# Shaping a nanobody against lumazine synthase

The target is bacterial 6,7-dimethyl-8-ribityllumazine synthase, an enzyme of riboflavin biosynthesis. The site spans one face of a helix, a neighbouring strand and nearby loops.

Target sequence: MNCKEYNGNLNAKGLKFGLVISRHNDLFTRQLLSGALDCLSRHGAGEADIAIVWVPGAFEQPLAIQKLAKSGKYNALIALGAVIQGATPHASLINAQVTRALTQISLDSGIPVVDGIVAAENLDQAIERCGSKAGNRGWSAAQSAIEMAALMKQLD

Starting nanobody, 125 residues: QVQLVESGGGLVQTGGSLRLSCAASGRTFSIEKVGWFRQAPGKEREFVSSIIFLGDITFYANSVKGRFTISRDNAKNTVYLQMNSLKAEDTAVYYCAAAVELRFHLGEAEAYDYWGQGTQVTVSS

Co-folded model of the target and the binder:
Amino acid sequence: MNCKEYNGNLNAKGLKFGLVISRHNDLFTRQLLSGALDCLSRHGAGEADIAIVWVPGAFEQPLAIQKLAKSGKYNALIALGAVIQGATPHASLINAQVTRALTQISLDSGIPVVDGIVAAENLDQAIERCGSKAGNRGWSAAQSAIEMAALMKQLD
Amino acid sequence: QVQLVESGGGLVQTGGSLRLSCAASGRTFSIEKVGWFRQAPGKEREFVSSIIFLGDITFYANSVKGRFTISRDNAKNTVYLQMNSLKAEDTAVYYCAAAVELRFHLGEAEAYDYWGQGTQVTVSS
């Protein structure tokens, strides 16, 4: 089989990233931010090429992401947040609305938007997803952002 | 309030090494990031290196990558800049700076809230 393959590499040198971080549950979202920054740094991103924007909570993520996408300054955008399910299904409803909006912004702008918002059923799950060696969602979101940014350049 | 005091500057030959220290006092628990900047005569201040305290995540300007290493000693509230393989172009006043938030980047220097007085580094041939 002799097919043309397109693959994004994990080299972030020269790429610009916008990170939008929720202040809600900031003990967890700070760990997600740390994981994302660690991933970006180790893959060659410069500090001047990383923008950090804080928003009050997950519901405010789409508008901030949209503003950054429209600016044309970034090769990829990353939403970082933690939504922990309480006694009602409020967390699930917020996450679904935010995920839909982030997807639409990405499709409308042509800029990769990676959903690094942890939707956890309880506190133990949030701890596992935000700070564990095997599962920091901030790290994996940044890795996806690097790959997608590089892939988009190949497909242009 | 946070106070920053740089030390370790001086005169060194090309190829030599120096280690700068940035000692922090005051409300040091509030510091999120420390950066090093430098300014040569007649030039604008430029970013050298930074360390984000949560996770000890480091960044370097391309001109110093591989030669300079930023680190910290949390017990001493001190951030270090180890400068190896020094060149004449590294001659400058070096400033440390601290940020109490990781916030929207408006410019490298504008992201920092507190600044030290600076220490002179002179590299002679």
């Amino acid at each position: 089989m002799n097919c043309k393959e397109y693959n994004g590499n994990l080299n972030a040198k020269g790429l610009k990233f916008g990170l939008v971080i929720s202040r809600h549950n900031d003990l967890f979202t700070r760990q997600l931010l740390s994981g994302a920054l660690d991933c970006l740094s180790r893959h060659g991103a410069g500090e001047a090429d990383i923008a950090i924007v804080w928003v009050p909570g997950a519901f405010e993520q789409p508008l901030a992401i949209q503003k950054l996408a429209k600016s044309g300054k970034y090769n990829a955008l990353i939403a970082l947040g933690a939504v922990i399910q309480g006694a009602t299904p409020h967390a699930s409803l917020i996450n679904a609305q935010v995920t839909r909006a982030l997807t639409q912004i990405s499709l409308d702008s042509g800029i990769p938007v990676v959903d690094g918002i942890v939707a956890a059923e309880n506190l133990d799950q949030a701890i596992e997803r935000c700070g564990s060696k095997a599962g920091n969602r901030g790290w994996s979101a940044a890795q996806s952002a690097i790959e997608m940014a590089a892939l988009m350049k190949q497909l242009d | 309030q946070v106070q920053l005091v740089e030390s370790g500057g001086g005169l060194v030959q090309t190829g030599g090494s120096l280690r700068l220290s940035c000692a922090a006092s005051g409300r040091t628990f509030s510091i999120e990031k420390v950066g090093w900047f430098r300014q040569a005569p007649g030039k604008e201040r430029e970013f050298v290196s930074s360390i984000i305290f949560l996770g000890d995540i480091t960044f370097y300007a391309n001109s110093v990558k591989g030669r300079f290493t930023i680190s910290r000693d949390n017990a001493k509230n001190t951030v270090y800049l180890q400068m190896n393989s020094l060149k004449a172009e590294d001659t400058a006043v070096y400033y440390c700076a601290a940020a109490v938030e990781l916030r929207f980047h408006l410019g490298e220097a504008e992201a920092y809230d507190y600044w030290g007085q600076g220490t002179q580094v002179t590299v002679s041939s």

Numbering runs sequentially along each chain, with no antibody scheme applied. Every structure and outcome here is computed, and none is measured. Each mutant is compared with the parent, the best design up to that point.

## 1. E32D

Q: The binder's Glu32, in CDR1, forms a salt bridge with the target's Arg30. What does a shorter acid do?

A: Predicted binding stays about the same, and the parent is kept. Asp32 still reaches Arg30, so either length seems adequate. A new salt bridge from the binder's Glu101 to the target's Arg23 brings no net gain.

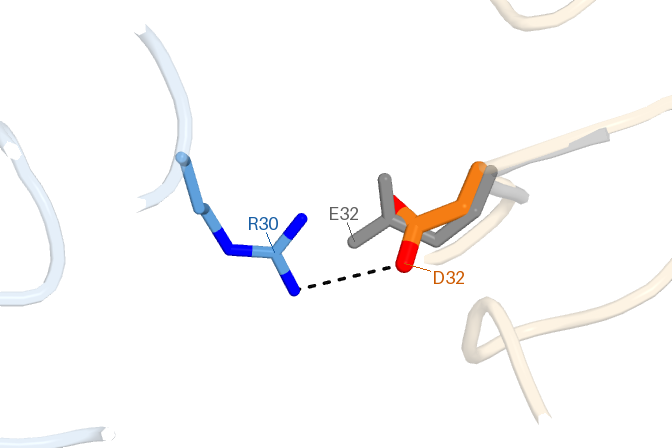
E32D beside the target's Arg30, with the old side chain gray, the new one orange and target residues blue. These views use one predicted model apiece and draw its polar contacts as dashes; the description keeps to bonds found in a majority of the models.

## 2. L102R

Q: The binder's Leu102, in CDR3, only grazes the target's Leu33, Leu37, Ile52 and Trp54. How does arginine fare there?

A: It is predicted to diminish binding sharply, and is dropped. The mutant has no reliable docked position. A charge probably sits poorly among these hydrophobic side chains.

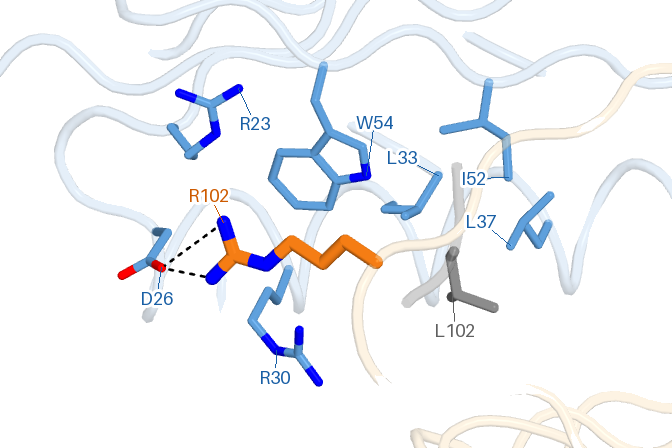
L102R with target residues including Leu33, Leu37, Ile52 and Trp54.

## 3. F59R

Q: The binder's Phe59, in CDR2, rests against the target's Ser41, Gly46, Glu47 and Ile50. With an acid nearby, what happens with arginine?

A: The replacement is predicted to diminish binding greatly, so Phe59 stays. No dependable complex emerges. Any attraction to Glu47 apparently cannot make up for the ring's packing.

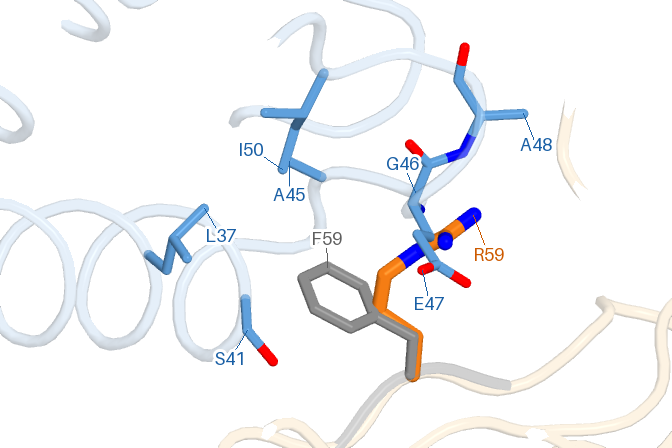
F59R laid onto the parent's pose, near the target's Ser41, Gly46, Glu47 and Ile50.

## 4. I57V

Q: The binder's Ile57, in CDR2, lies on Ser34, Leu37 and Asp38 of the target helix. What does trimming one carbon do?

A: Little changes in predicted binding, and the parent stands. Val57 keeps Leu37 and Asp38 but leaves Ser34, a contact that seems dispensable.

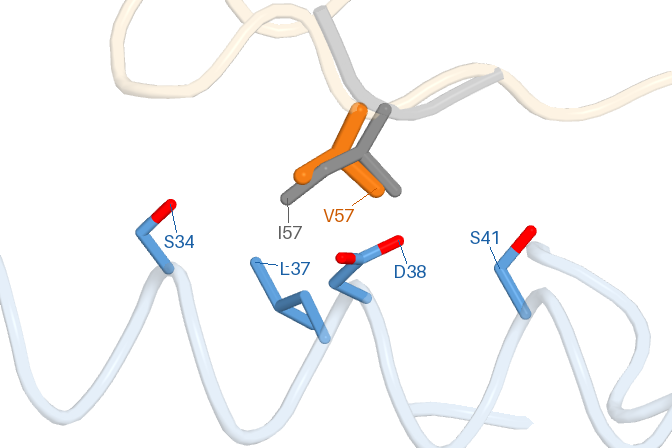
I57V with the target's Ser34, Leu37, Asp38 and Ser41.

## 5. F104G

Q: The binder's Phe104, in CDR3, covers the target's Ile52 and Val53. What follows when the side chain is removed?

A: F104G is predicted to boost binding, and this mutant becomes the parent. Gly104 makes a backbone-to-backbone hydrogen bond with Ile52, and the binder's Glu101 pairs with the target's Arg23. Glycine's small size and flexibility probably let the loop settle against the strand. The salt bridge is a weaker explanation, since it also appears with E32D without benefit.

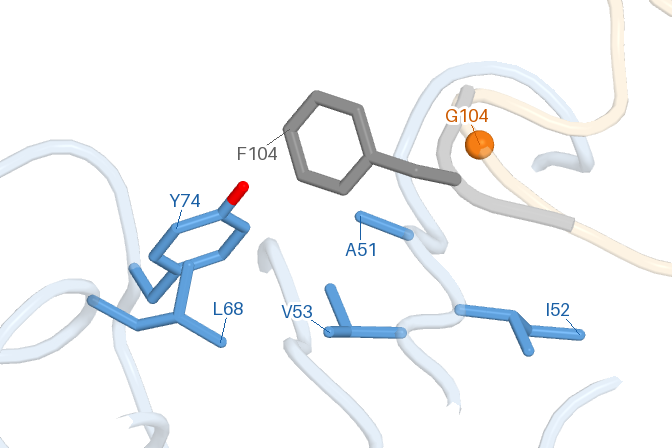
F104G with target residues including Ala51, Ile52 and Val53.

## 6. F59K

Q: How does lysine, slimmer than arginine, do in place of the binder's Phe59 against the target's Ser41, Gly46, Glu47 and Ile50?

A: It is predicted to diminish binding severely and is discarded. Again the docking is uncertain. Neither flexible, positive side chain seems able to substitute for a flat, nonpolar ring.

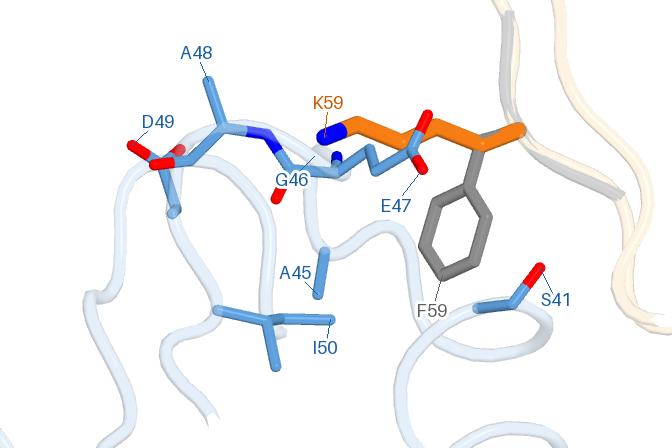
F59K overlaid on the parent's pose, near the target's Ser41, Gly46, Glu47 and Ile50.

## 7. T58N

Q: The binder's Thr58, in CDR2, hydrogen-bonds through its backbone to the target's Ser41. What does asparagine change?

A: Predicted binding holds roughly level, and Thr58 is retained. Asn58 makes the same bond, as is reasonable for a contact that uses the main chain.

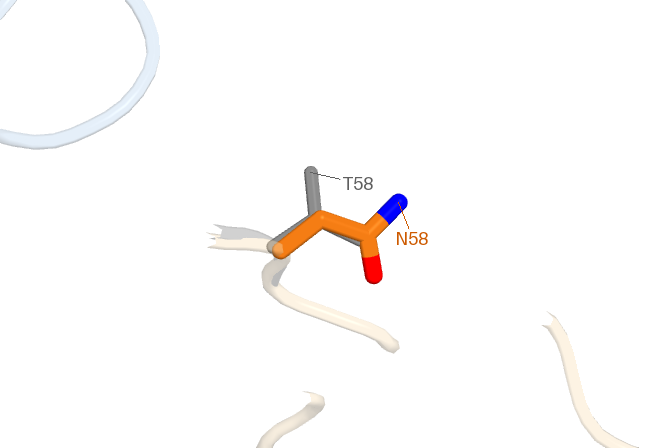
T58N, with no target residue close enough to be drawn.

## 8. R103Y

Q: The binder's Arg103, in CDR3, brushes the target's Ile52 and Trp54. What is the effect of an aromatic ring here?

A: Binding is predicted to be much the same, so the parent remains. Tyr103 merely skims Ile52. Neither side chain appears engaged enough to matter.

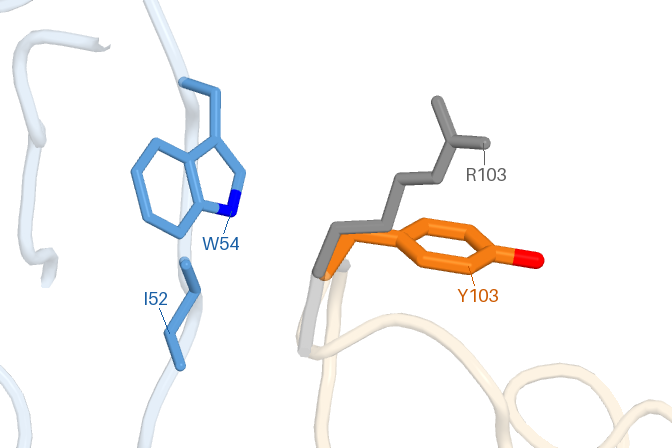
R103Y near the target's Ile52 and Trp54.

## 9. L102F

Q: In the current parent, Leu102 sits against the target's Leu33, and its backbone hydrogen-bonds to Trp54. How does a larger hydrophobic residue fare?

A: L102F is predicted to diminish binding and is set aside. Phe102 keeps both contacts and adds Ile52, while the binder's Leu106 gains the target's Leu37. However, the salt bridge from Glu101 to the target's Arg23 disappears. The ring may shift the loop at a cost that the added packing does not repay.

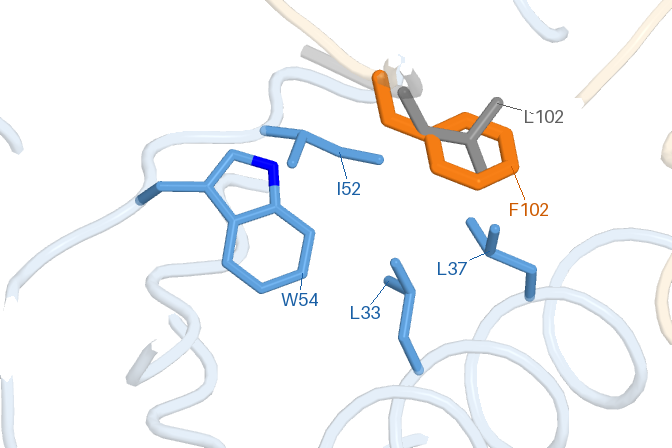
L102F among the target's Leu33, Leu37, Ile52 and Trp54.

## 10. I57M

Q: The binder's Ile57 touches the target's Ser34, Leu37 and Asp38. What happens with long, unbranched methionine?

A: This replacement is predicted to diminish binding steeply, and Ile57 stays. Met57 keeps Leu37 and Asp38, just as valine does, but its neighbours suffer. The binder's Leu54 loses its packing on Arg30 and its backbone bond to Ser34, and Thr58 loses its bond to Ser41. A compact, beta-branched residue probably helps seat CDR2 on the helix.

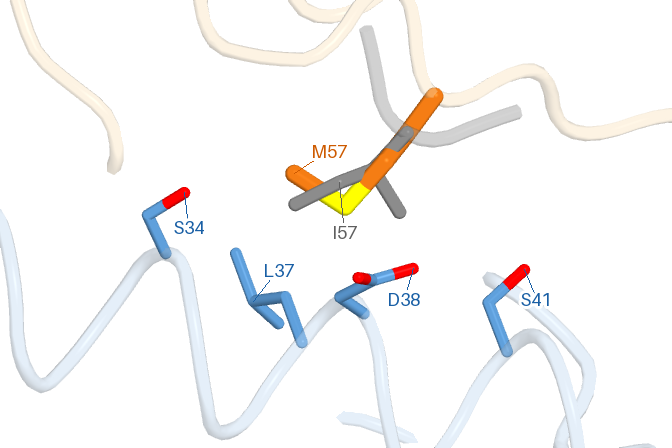
I57M with the target's Ser34, Leu37, Asp38 and Ser41.

## 11. H105I

Q: The binder's His105, in CDR3, leans on the target's Ala51. What does isoleucine do in its place?

A: It is predicted to boost binding, giving a new parent that carries F104G+H105I. Ile105 rests on Ala48 instead. An aliphatic side chain may suit these small nonpolar residues better than a polar ring, though trading one alanine for another does not itself explain the gain.

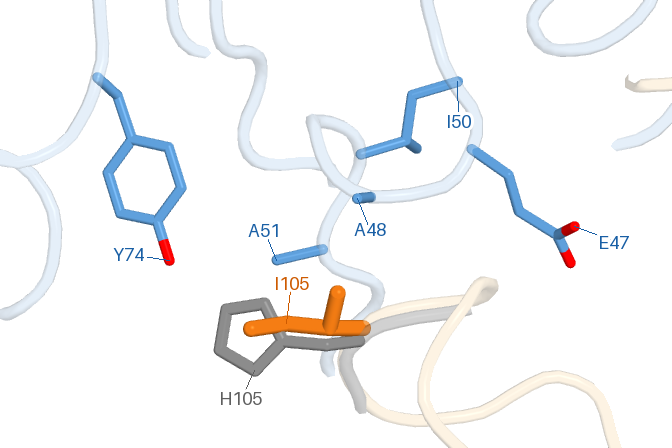
H105I with target residues including Ala48 and Ala51.

## 12. F59Q

Q: Glutamine is polar but uncharged. How does it fare where the binder's Phe59 meets the target's Ser41, Gly46, Glu47 and Ile50?

A: F59Q is predicted to diminish binding heavily and is not kept. Gln59 touches Glu47 and hydrogen-bonds to its backbone, but the other contacts vanish. Positive charge therefore seems not to be the whole problem at this position.

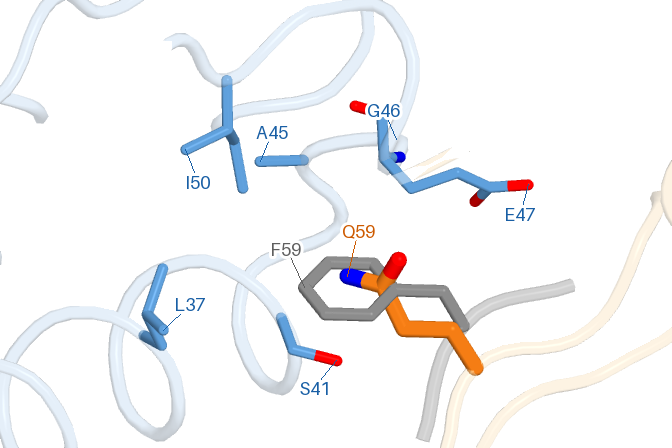
F59Q near the target's Ser41, Gly46, Glu47 and Ile50.

## 13. L106F

Q: The binder's Leu106, in CDR3, nestles against the target's Leu37, Glu47, Ile50 and Ile52, and shares a backbone-to-backbone hydrogen bond with Ile50. What does phenylalanine do?

A: The ring is predicted to diminish binding, so leucine stays. Phe106 loses both the packing and the bond with Ile50, although the binder's Ile105 picks up Ala51. The extra bulk probably lifts the backbone off the target.

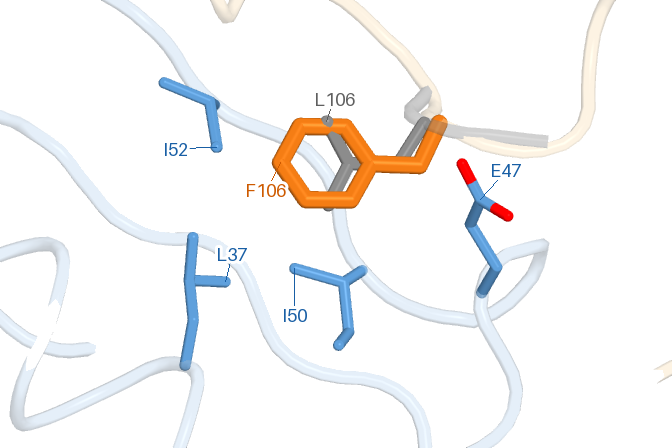
L106F among the target's Leu37, Glu47, Ile50 and Ile52.

## 14. F59T

Q: What happens when small, branched threonine replaces the binder's Phe59 against the target's Ser41, Gly46, Glu47 and Ile50?

A: It is predicted to diminish binding by a wide margin, and the parent is unchanged. Thr59 touches and hydrogen-bonds to Glu47 alone. As with glutamine, a polar bond seems poor compensation for broad nonpolar coverage.

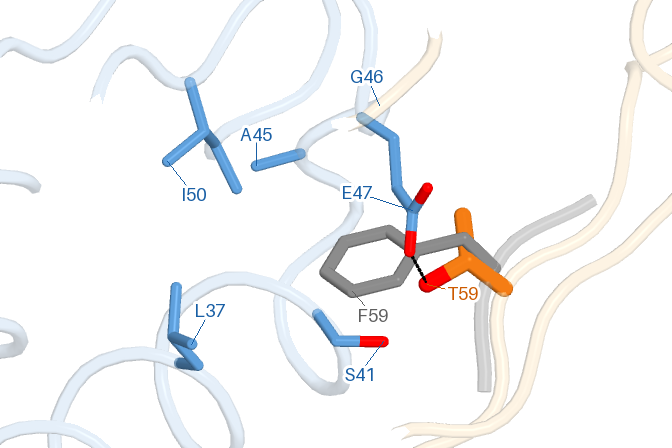
F59T near the target's Ser41, Gly46, Glu47 and Ile50.

## 15. L102I+Y112F

Q: The binder's Leu102 contacts the target's Leu33 and bonds through its backbone to Trp54, while Tyr112, also in CDR3, hardly reaches Glu47. What do the two replacements do together?

A: The pair is predicted to boost binding, and both are kept. Ile102 preserves leucine's contacts, Phe112 makes no lasting contact, and Ile105 gains Ala51. Meanwhile, the binder's Lys33 and Ser50 lose their salt bridge and hydrogen bond to the target's Glu47, and Phe59 leaves Gly46. These contacts offer no clear reason for the gain, and neither replacement can be credited alone.

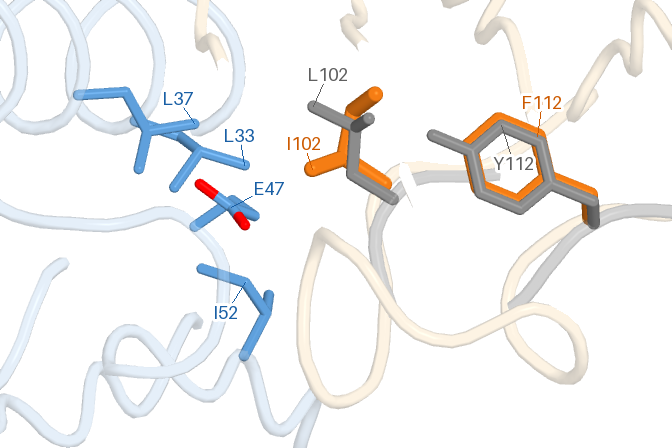
L102I+Y112F with the target's Leu33, Leu37, Glu47 and Ile52.

## What this target wants

The best design is L102I+F104G+H105I+Y112F. Its interface is confidently modelled, and it is predicted to bind far better than the starting nanobody.

Final sequence: QVQLVESGGGLVQTGGSLRLSCAASGRTFSIEKVGWFRQAPGKEREFVSSIIFLGDITFYANSVKGRFTISRDNAKNTVYLQMNSLKAEDTAVYYCAAAVEIRGILGEAEAFDYWGQGTQVTVSS

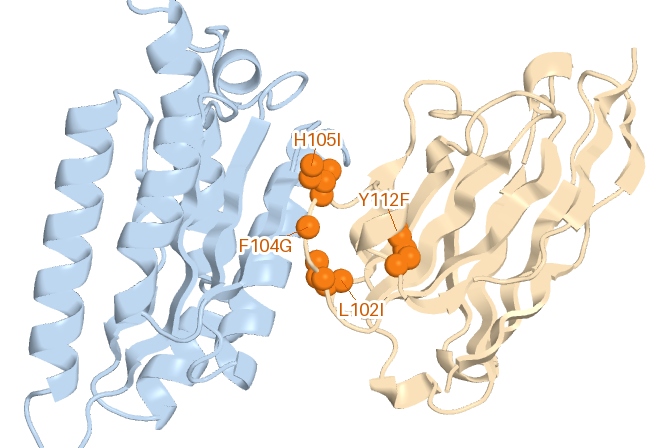
The final complex, target pale blue and binder pale orange, with side chains that differ from the start as orange spheres.

The predictions favor a CDR2 seated on the target helix. The binder's Leu54 covers Arg30, Gln31 and Ser34, and the backbones of Leu54 and Thr58 bond to Ser34 and Ser41. Position 57 suits isoleucine or valine, but not methionine. Phe59, against Ser41, Glu47 and Ile50, is best left alone: every polar or charged replacement tried is heavily penalized, though other hydrophobic residues are untested.

They also favor a CDR3 lying close along the strand, with backbone bonds from binder positions 102, 104 and 106 to the target's Trp54, Ile52 and Ile50. That calls for glycine at 104, isoleucine at 105, and medium aliphatic side chains at 102 and 106. Avoid phenylalanine at either of those two positions, and arginine at 102.

The binder's Glu32 and Glu101 pair with the target's Arg30 and Arg23, while positions 32, 58 and 103 tolerate the replacements tried. Overall, the predictions favor snug nonpolar packing and backbone hydrogen bonds over added bulk or polar links to the target's Glu47.